Designing a nanobody against the Sneathia ribosomal subunit interface protein

This site on the ribosomal subunit interface protein of Sneathia poses a mixed chemical problem. Strands run beside a helix whose small nonpolar patch lies among acidic and basic side chains, so a binder must deal with backbone hydrogen bonds, greasy surface and both signs of charge in one place.

Target sequence: MNVIVSGQHLKLTDALREYAIMKCKKVLKYCNNITEVKVMLSVEKTKSEGAVHHASATIYVAGKTINVECKDKSLYSAIDAMLDIMVRQVTKYKEIKNKK

Starting nanobody: EVQLLESGGGLVQPGGSLRLSCAASGRTFSDYDTAWFRQAPGKERELVSEIINKINTNYADSVKGRFTISRDNSKNTLYLQMNSLKPEDTAVYYCNALLTVNGWVTAYWGQGTLVTVSS

Here is the predicted structure of the unmutated complex.
């Protein structure tokens, strides 16, 4: 599985990149058909909360894509929240495949 | 876009009850799959309960029969009724909403509300 991490409007440090890679690799425990995960990290300012940190992922599974995104109060928290949704979405994907 | 605000957490004795609320602003919950998650210190966040496809409810095995998820669309509020609370239910509880548009799943999370079950 290949994990590609990109940043927009932020400094993508080695620590942040490695954290995102480590978290995305945990998704393999739930679906081993994943060939690639593309992660985009960004920061935006909001009216009420100050900086809001955005994480999105496109998961490539057996010729299909699963696309998730979320926001949180820090980039590390956004990555954690994204992982929770990734796991849920790949689990649902596997359940559909197993019914065929 | 939706903003989520949890309330109702606090300190409660074992065997007690709490009702958590999650008020949504911006968009109505009727368009979303909704859920409660929890995270105890040092542990991964876990799904507690969800309402999906507008009416289908699911519960983690550890809370079945004790917790009840519900939603009042007229008040744009998601609820979690927690009965027969145990020390292992101690966690920060998070409201979650998922909107799927054109194959993209956008997740919205609240800030969390702390539930402590202890003497």
């Amino acid at each position: 599985m290949n994990v590609i991490v990109s940043g927009q409007h932020l400094k993508l440090t080695d620590a942040l990149r490695e954290y995102a890679i480590m978290k995305c690799k945990k998704v393999l425990k739930y679906c081993n058909n994943i060939t690639e995960v593309k992660v985009m990290l960004s920061v935006e300012k909001t009216k009420s909360e100050g900086a809001v940190h955005h994480a999105s992922a496109t998961i490539y599974v057996a010729g299909k894509t699963i696309n998730v995104e979320c926001k949180d109060k820090s980039l590390y928290s956004a990555i954690d929240a994204m992982l929770d949704i990734m796991v849920r979405q790949v689990t649902k994907y596997k359940e559909i495949k197993n019914k065929k | 876009e939706v903003q989520l605000l949890e309330s109702g957490g606090g300190l409660v004795q074992p065997g007690g009850s709490l009702r958590l609320s999650c008020a949504a602003s911006g968009r109505t919950f009727s368009d979303y799959d909704t859920a409660w998650f929890r995270q105890a210190p040092g542990k991964e966040r876990e799904l507690v309960s969800e309402i999906i496809n507008k009416i289908n409810t699911n519960y983690a095995d550890s809370v079945k029969g004790r917790f009840t998820i519900s939603r009042d669309n007229s008040k744009n509020t998601l609820y979690l009724q927690m009965n027969s609370l145990k020390p292992e239910d101690t966690a920060v509880y998070y409201c979650n909403a998922l909107l799927t548009v054109n194959g993209w799943v956008t997740a919205y999370w609240g800030q969390g509300t702390l539930v402590t079950v202890s003497s």

The structures and binding effects described here all come from computation rather than measurement. Residues are numbered sequentially along each chain, not by an antibody scheme.

At the start, binder V105 and A107, in the CDR3 loop, pair their backbones with the target strand at N67 and E69. Binder L98, A107 and W109 rest against target I85, while binder E1, R45 and E50 form salt bridges with target K71, D84 and R88, respectively. Each trial mutates the current lead, the best nanobody so far.

1. Q: What do I55->G and A107->G do to the starting design? A: Computed binding goes up, and both are kept. G107 retains the backbone hydrogen bond to target E69 but gives up alanine's contact with target I85. Position 55, in CDR2, has no lasting contact either way. Contacts are also lost elsewhere, so they do not explain the gain.

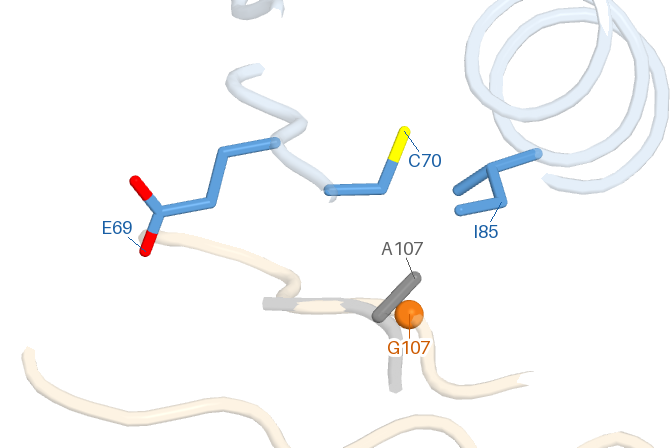
A107->G beside target E69, C70 and I85, with the old side chain in gray, the new in orange and target residues in blue. Throughout, dashed lines are the polar contacts of just the one model drawn; only those that persist from model to model count as bonds in the text.

2. Q: How do N96->F and T106->A, both in CDR3, compare with the current lead? A: Predicted binding is far weaker. Position 96 trades a hydrogen bond to target R88 for packing against target I85, and A106 loses threonine's hydrogen bond to target E69. Binder R45 also switches from target D84 to D72. The lost polar pairings may outweigh the new packing.

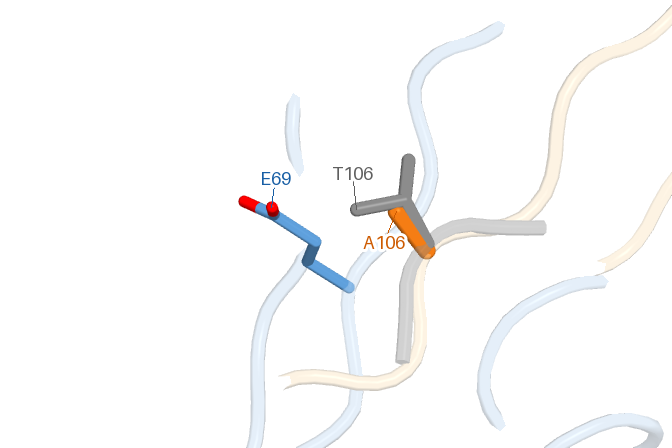
T106->A beside target E69.

3. Q: What follows from V105->D and G107->S? A: The variant is far less likely to bind, by the model, and cannot be placed reliably. Both original residues pair with the target strand, and V105 lies against target V68 and Q89. A charge there, or added bulk at 107, could disturb that pairing.

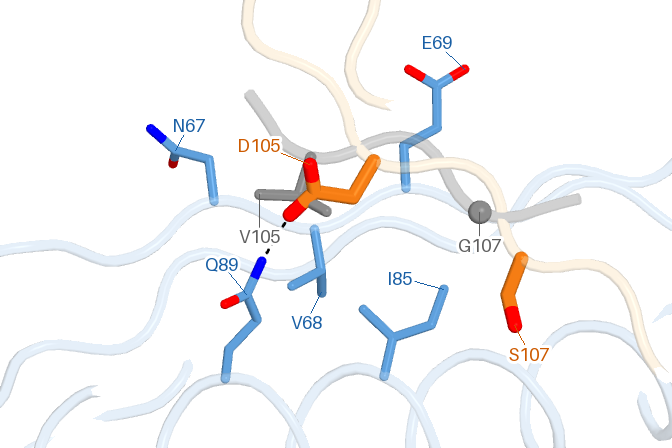
V105->D and G107->S with target N67, V68, E69, I85 and Q89.

4. Q: What about Y32->M in CDR1 and N58->K in CDR2? A: The pair is superior by the score and joins the current lead. K58 forms a salt bridge with target E95, where asparagine had no regular partner, while position 32 stays out of steady contact. Framework F37 gains packing against target D84 and R88, and binder W109 against target A81. The charge pair is a plausible cause, though it is not tested alone.

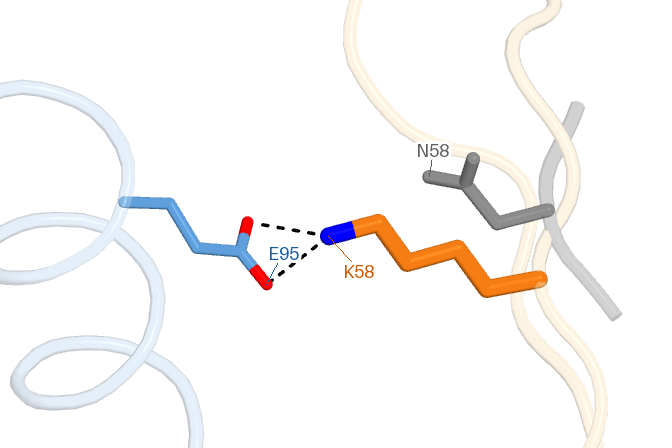
N58->K beside target E95.

5. Q: How does CDR3 respond to L98->M and T106->E? A: Computed binding drops sharply, leaving no dependable structure of the complex. In the current lead, L98 covers target I85 and R88, and T106 hydrogen-bonds to target E69. Glutamate may be repelled by that acid, and methionine may fit the helix less well.

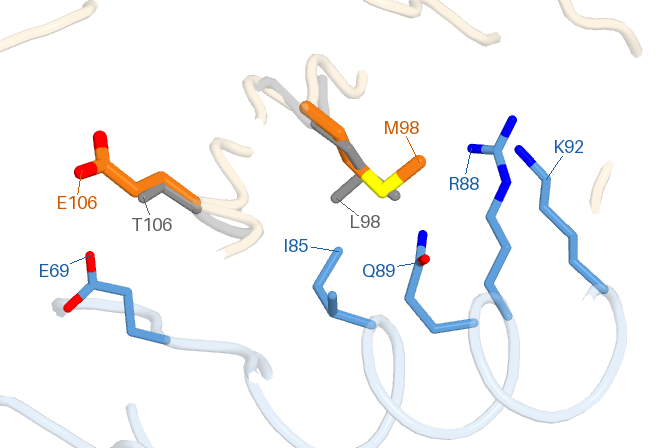
L98->M and T106->E with target E69, I85, R88, Q89 and K92.

6. Q: Where do T34->V in CDR1 and I52->V in CDR2 take the design? A: Predicted binding is about the same, and neither is kept. Position 34 goes from grazing target R88 to making a backbone hydrogen bond with it, and position 52 comes just within its reach. These additions bring no evident net benefit.

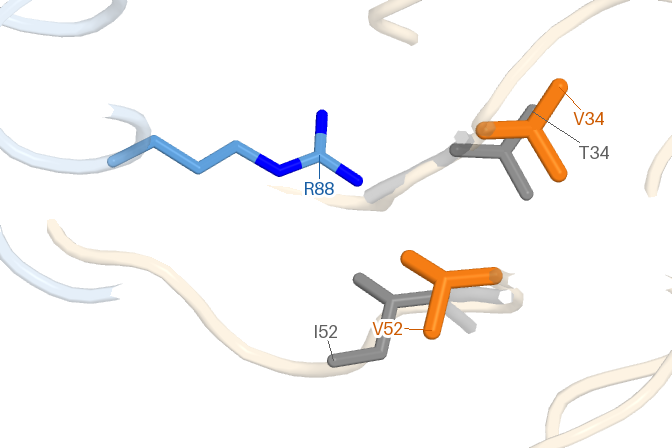
T34->V and I52->V around target R88.

7. Q: What happens with L98->P and T106->L? A: The variant is far inferior by the score, and its placement is uncertain. Proline restricts the backbone where leucine lay against target I85 and R88, and L106 lacks a hydroxyl to offer target E69. Either could unsettle CDR3.

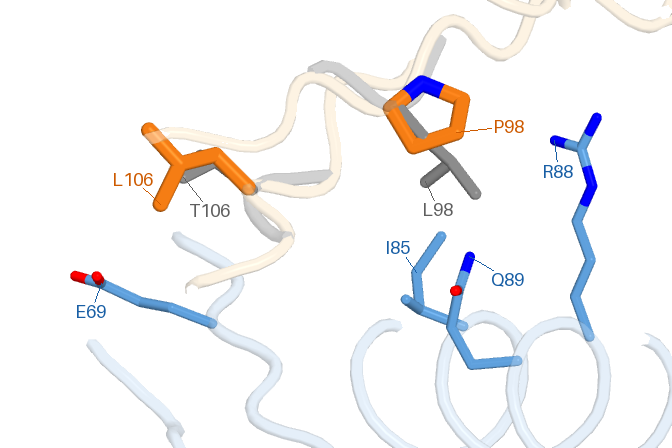
L98->P and T106->L with target E69, I85, R88 and Q89.

8. Q: How do T34->M in CDR1 and N56->T in CDR2 fare? A: The design is more likely to bind, by the model, and both carry forward. Methionine only brushes target R88, as threonine did, and position 56 has no persistent contact before or after. The contacts leave this gain unexplained.

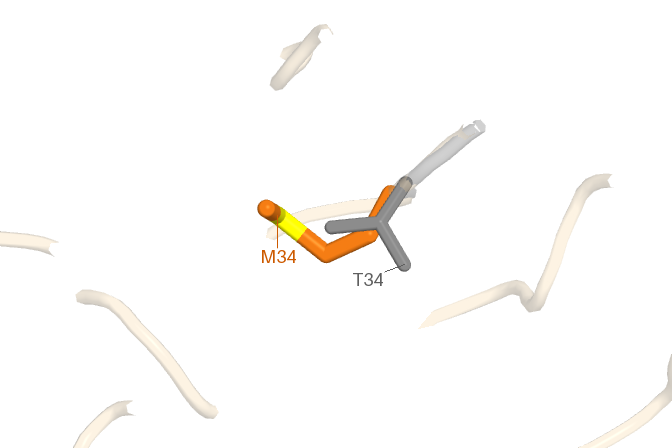
T34->M, with no target residue near enough to draw.

9. Q: What is the effect of K58->G with G107->Q? A: Predicted binding is much weaker. G58 loses the salt bridge to target E95. Q107 reaches target I85 but loses the backbone bond to target E69, and framework E44 and R45 lose their salt bridges to target K26 and D84. The longer side chain at 107 may shift the whole binder.

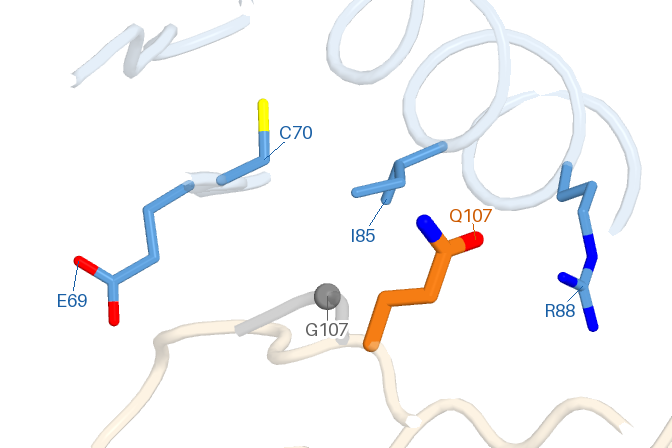
G107->Q with target E69, C70, I85 and R88.

10. Q: What comes of combining F29->L, M34->T, L99->D and T100->N? A: Computed binding goes down, and the current lead stands. Position 34 still skims target R88, while 29 in CDR1 and 99 and 100 in CDR3 hold no steady contact in either form. The contacts offer no clear cause.

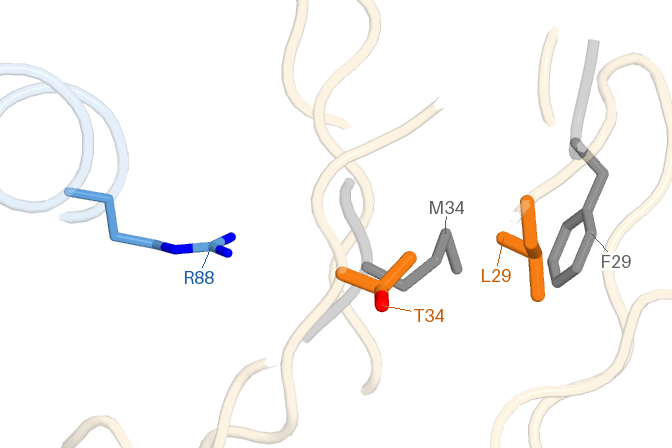
M34->T and F29->L with target R88.

11. Q: How do D33->E in CDR1 and L98->E in CDR3 perform? A: The variant is inferior by the score. Position 33 keeps its salt bridge to target K92. E98 retains leucine's contacts with target I85 and R88, adding salt bridges to target R88 and K92 and a hydrogen bond to target Q89. Binder M34 and W109 gain contacts too, although binder F37 leaves target R88. Stripping water from a carboxylate beside the nonpolar patch may cost more than the new bonds repay.

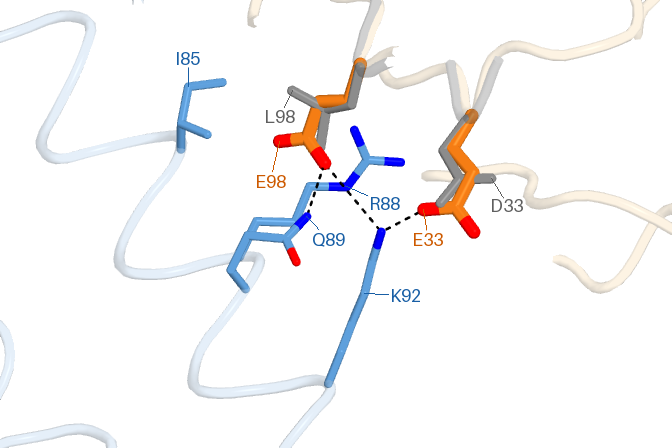
L98->E and D33->E with target I85, R88, Q89 and K92.

12. Q: What do T28->S, L99->D, T100->E and V101->A do together? A: Predicted binding is stronger, and this becomes the current lead. None of these CDR1 and CDR3 positions holds a steady target contact, before or after. Nearby, binder G103 gains a backbone hydrogen bond to target N67, while binder V105 slips off target V68. The loop may settle differently, but no single mutation can take the credit.

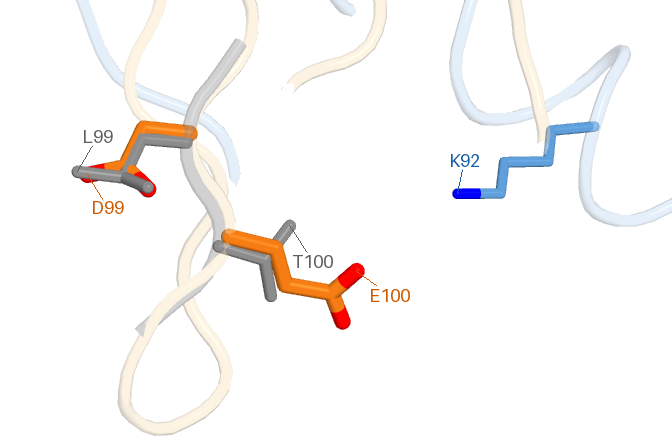
T100->E and L99->D with target K92.

13. Q: And M34->T with V105->I? A: The design is less likely to bind, by the model. I105 keeps valine's backbone bonds to target N67 and E69 and its packing against target Q89, and position 34 remains at the fringe of target R88. These unchanged contacts cannot explain the loss, though trial 10 also removes M34 and also falls behind.

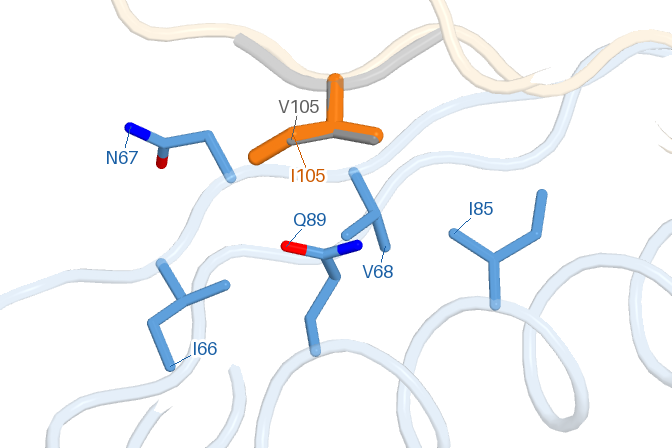
V105->I with target I66, N67, V68, I85 and Q89.

14. Q: What results from D33->P, N53->S, L98->G and G103->A? A: Computed binding falls steeply, and no trustworthy arrangement emerges. Proline cannot replace D33's salt bridge to target K92, and glycine removes the side chain covering target I85 and R88. Changes to G103, bonded to target N67, and N53, lightly touching target K92, may also contribute.

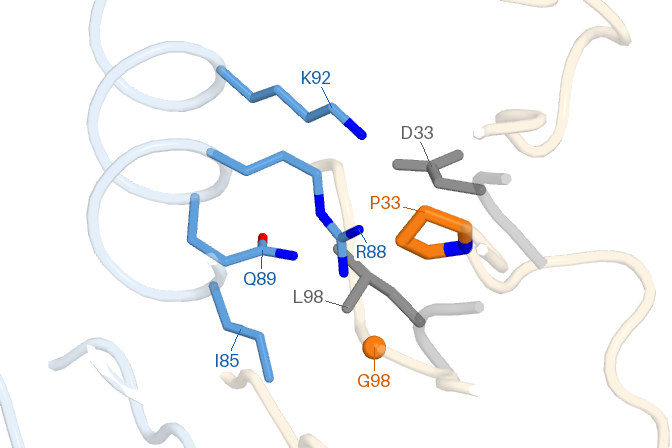
L98->G and D33->P with target I85, R88, Q89 and K92.

15. Q: How does the design take N53->F and G107->D? A: It is far inferior by the score. Position 53, in CDR2, still only grazes target K92. D107 presses against target C70 and I85 but loses the backbone bond to target E69, echoing trial 9. Binder E44 also parts from target K26, and binder W109 from target A81 and D84, which suggests crowding at 107.

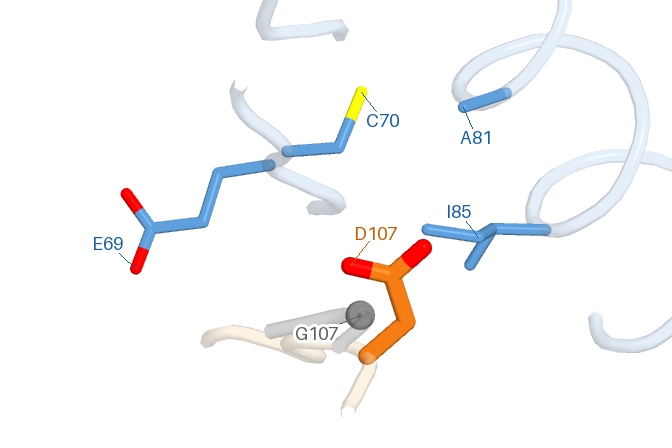
G107->D with target E69, C70, A81 and I85.

16. Q: What do V105->R and G107->F bring? A: Predicted binding is far weaker, with no reliable placement on the target. Both mutations put large side chains where the current lead pairs its backbone with target N67 and E69, and they probably obstruct that close approach.

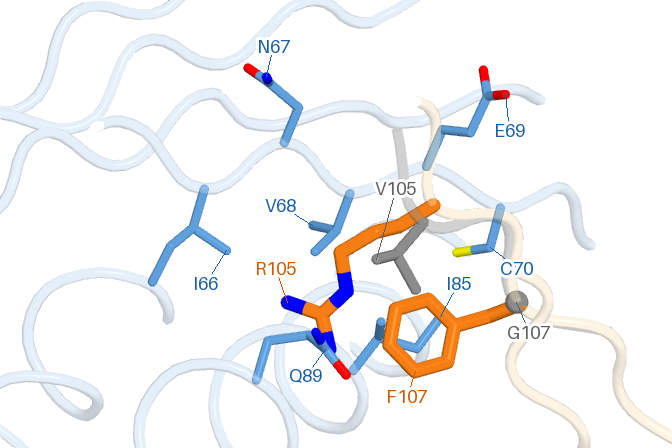
V105->R and G107->F laid onto the earlier design's pose, with target I66, N67, V68, E69, C70, I85 and Q89.

The best design overall comes from trial 12. It carries T28->S, Y32->M, T34->M, I55->G, N56->T, N58->K, L99->D, T100->E, V101->A and A107->G. Its predicted binding is far stronger than that of the start, and its interface is modelled with confidence.

Final nanobody: EVQLLESGGGLVQPGGSLRLSCAASGRSFSDMDMAWFRQAPGKERELVSEIINKGTTKYADSVKGRFTISRDNSKNTLYLQMNSLKPEDTAVYYCNALDEANGWVTGYWGQGTLVTVSS

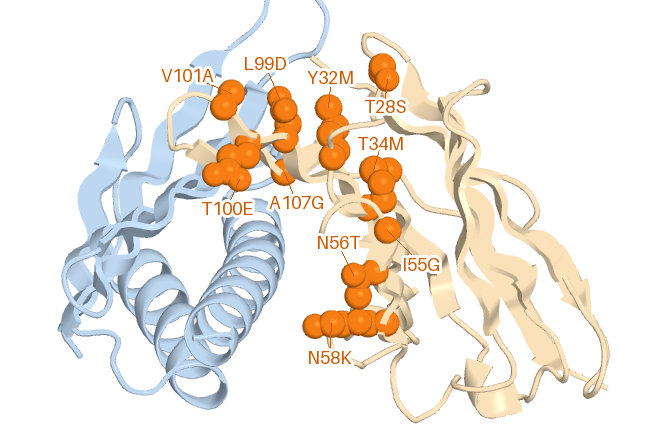
The final complex, with the target in pale blue, the binder in pale orange and side chains that differ from the start as orange spheres.

The predictions favor a binder whose CDR3 runs closely along the target strand from N67 to E69. Binder G103, V105 and G107 supply backbone hydrogen bonds, W104 lays an aromatic ring against the strand, and T106 offers a hydroxyl to target E69. Against the target helix, the favored design uses nonpolar side chains: L98 on target I85 and R88, F37 on target D84 and R88, and W109 on target A81 and D84.

Around these, the predictions favor complementary charges. Binder D33, E44 and E50 face target K92, K26 and R88, binder R45 and K58 face target D84 and E95, and binder N96 adds a hydrogen bond to target R88. Methionine at binder position 34 also accompanies better results, for no clear structural reason.

Because mutations always come in groups, the cautions are inferences. The predictions favor avoiding larger side chains at binder position 107, charge at 105, loss of the hydroxyl at 106 and replacement of leucine at 98. Extra contacts do not appear to pay when they displace backbone pairing or bring a charge against the nonpolar patch.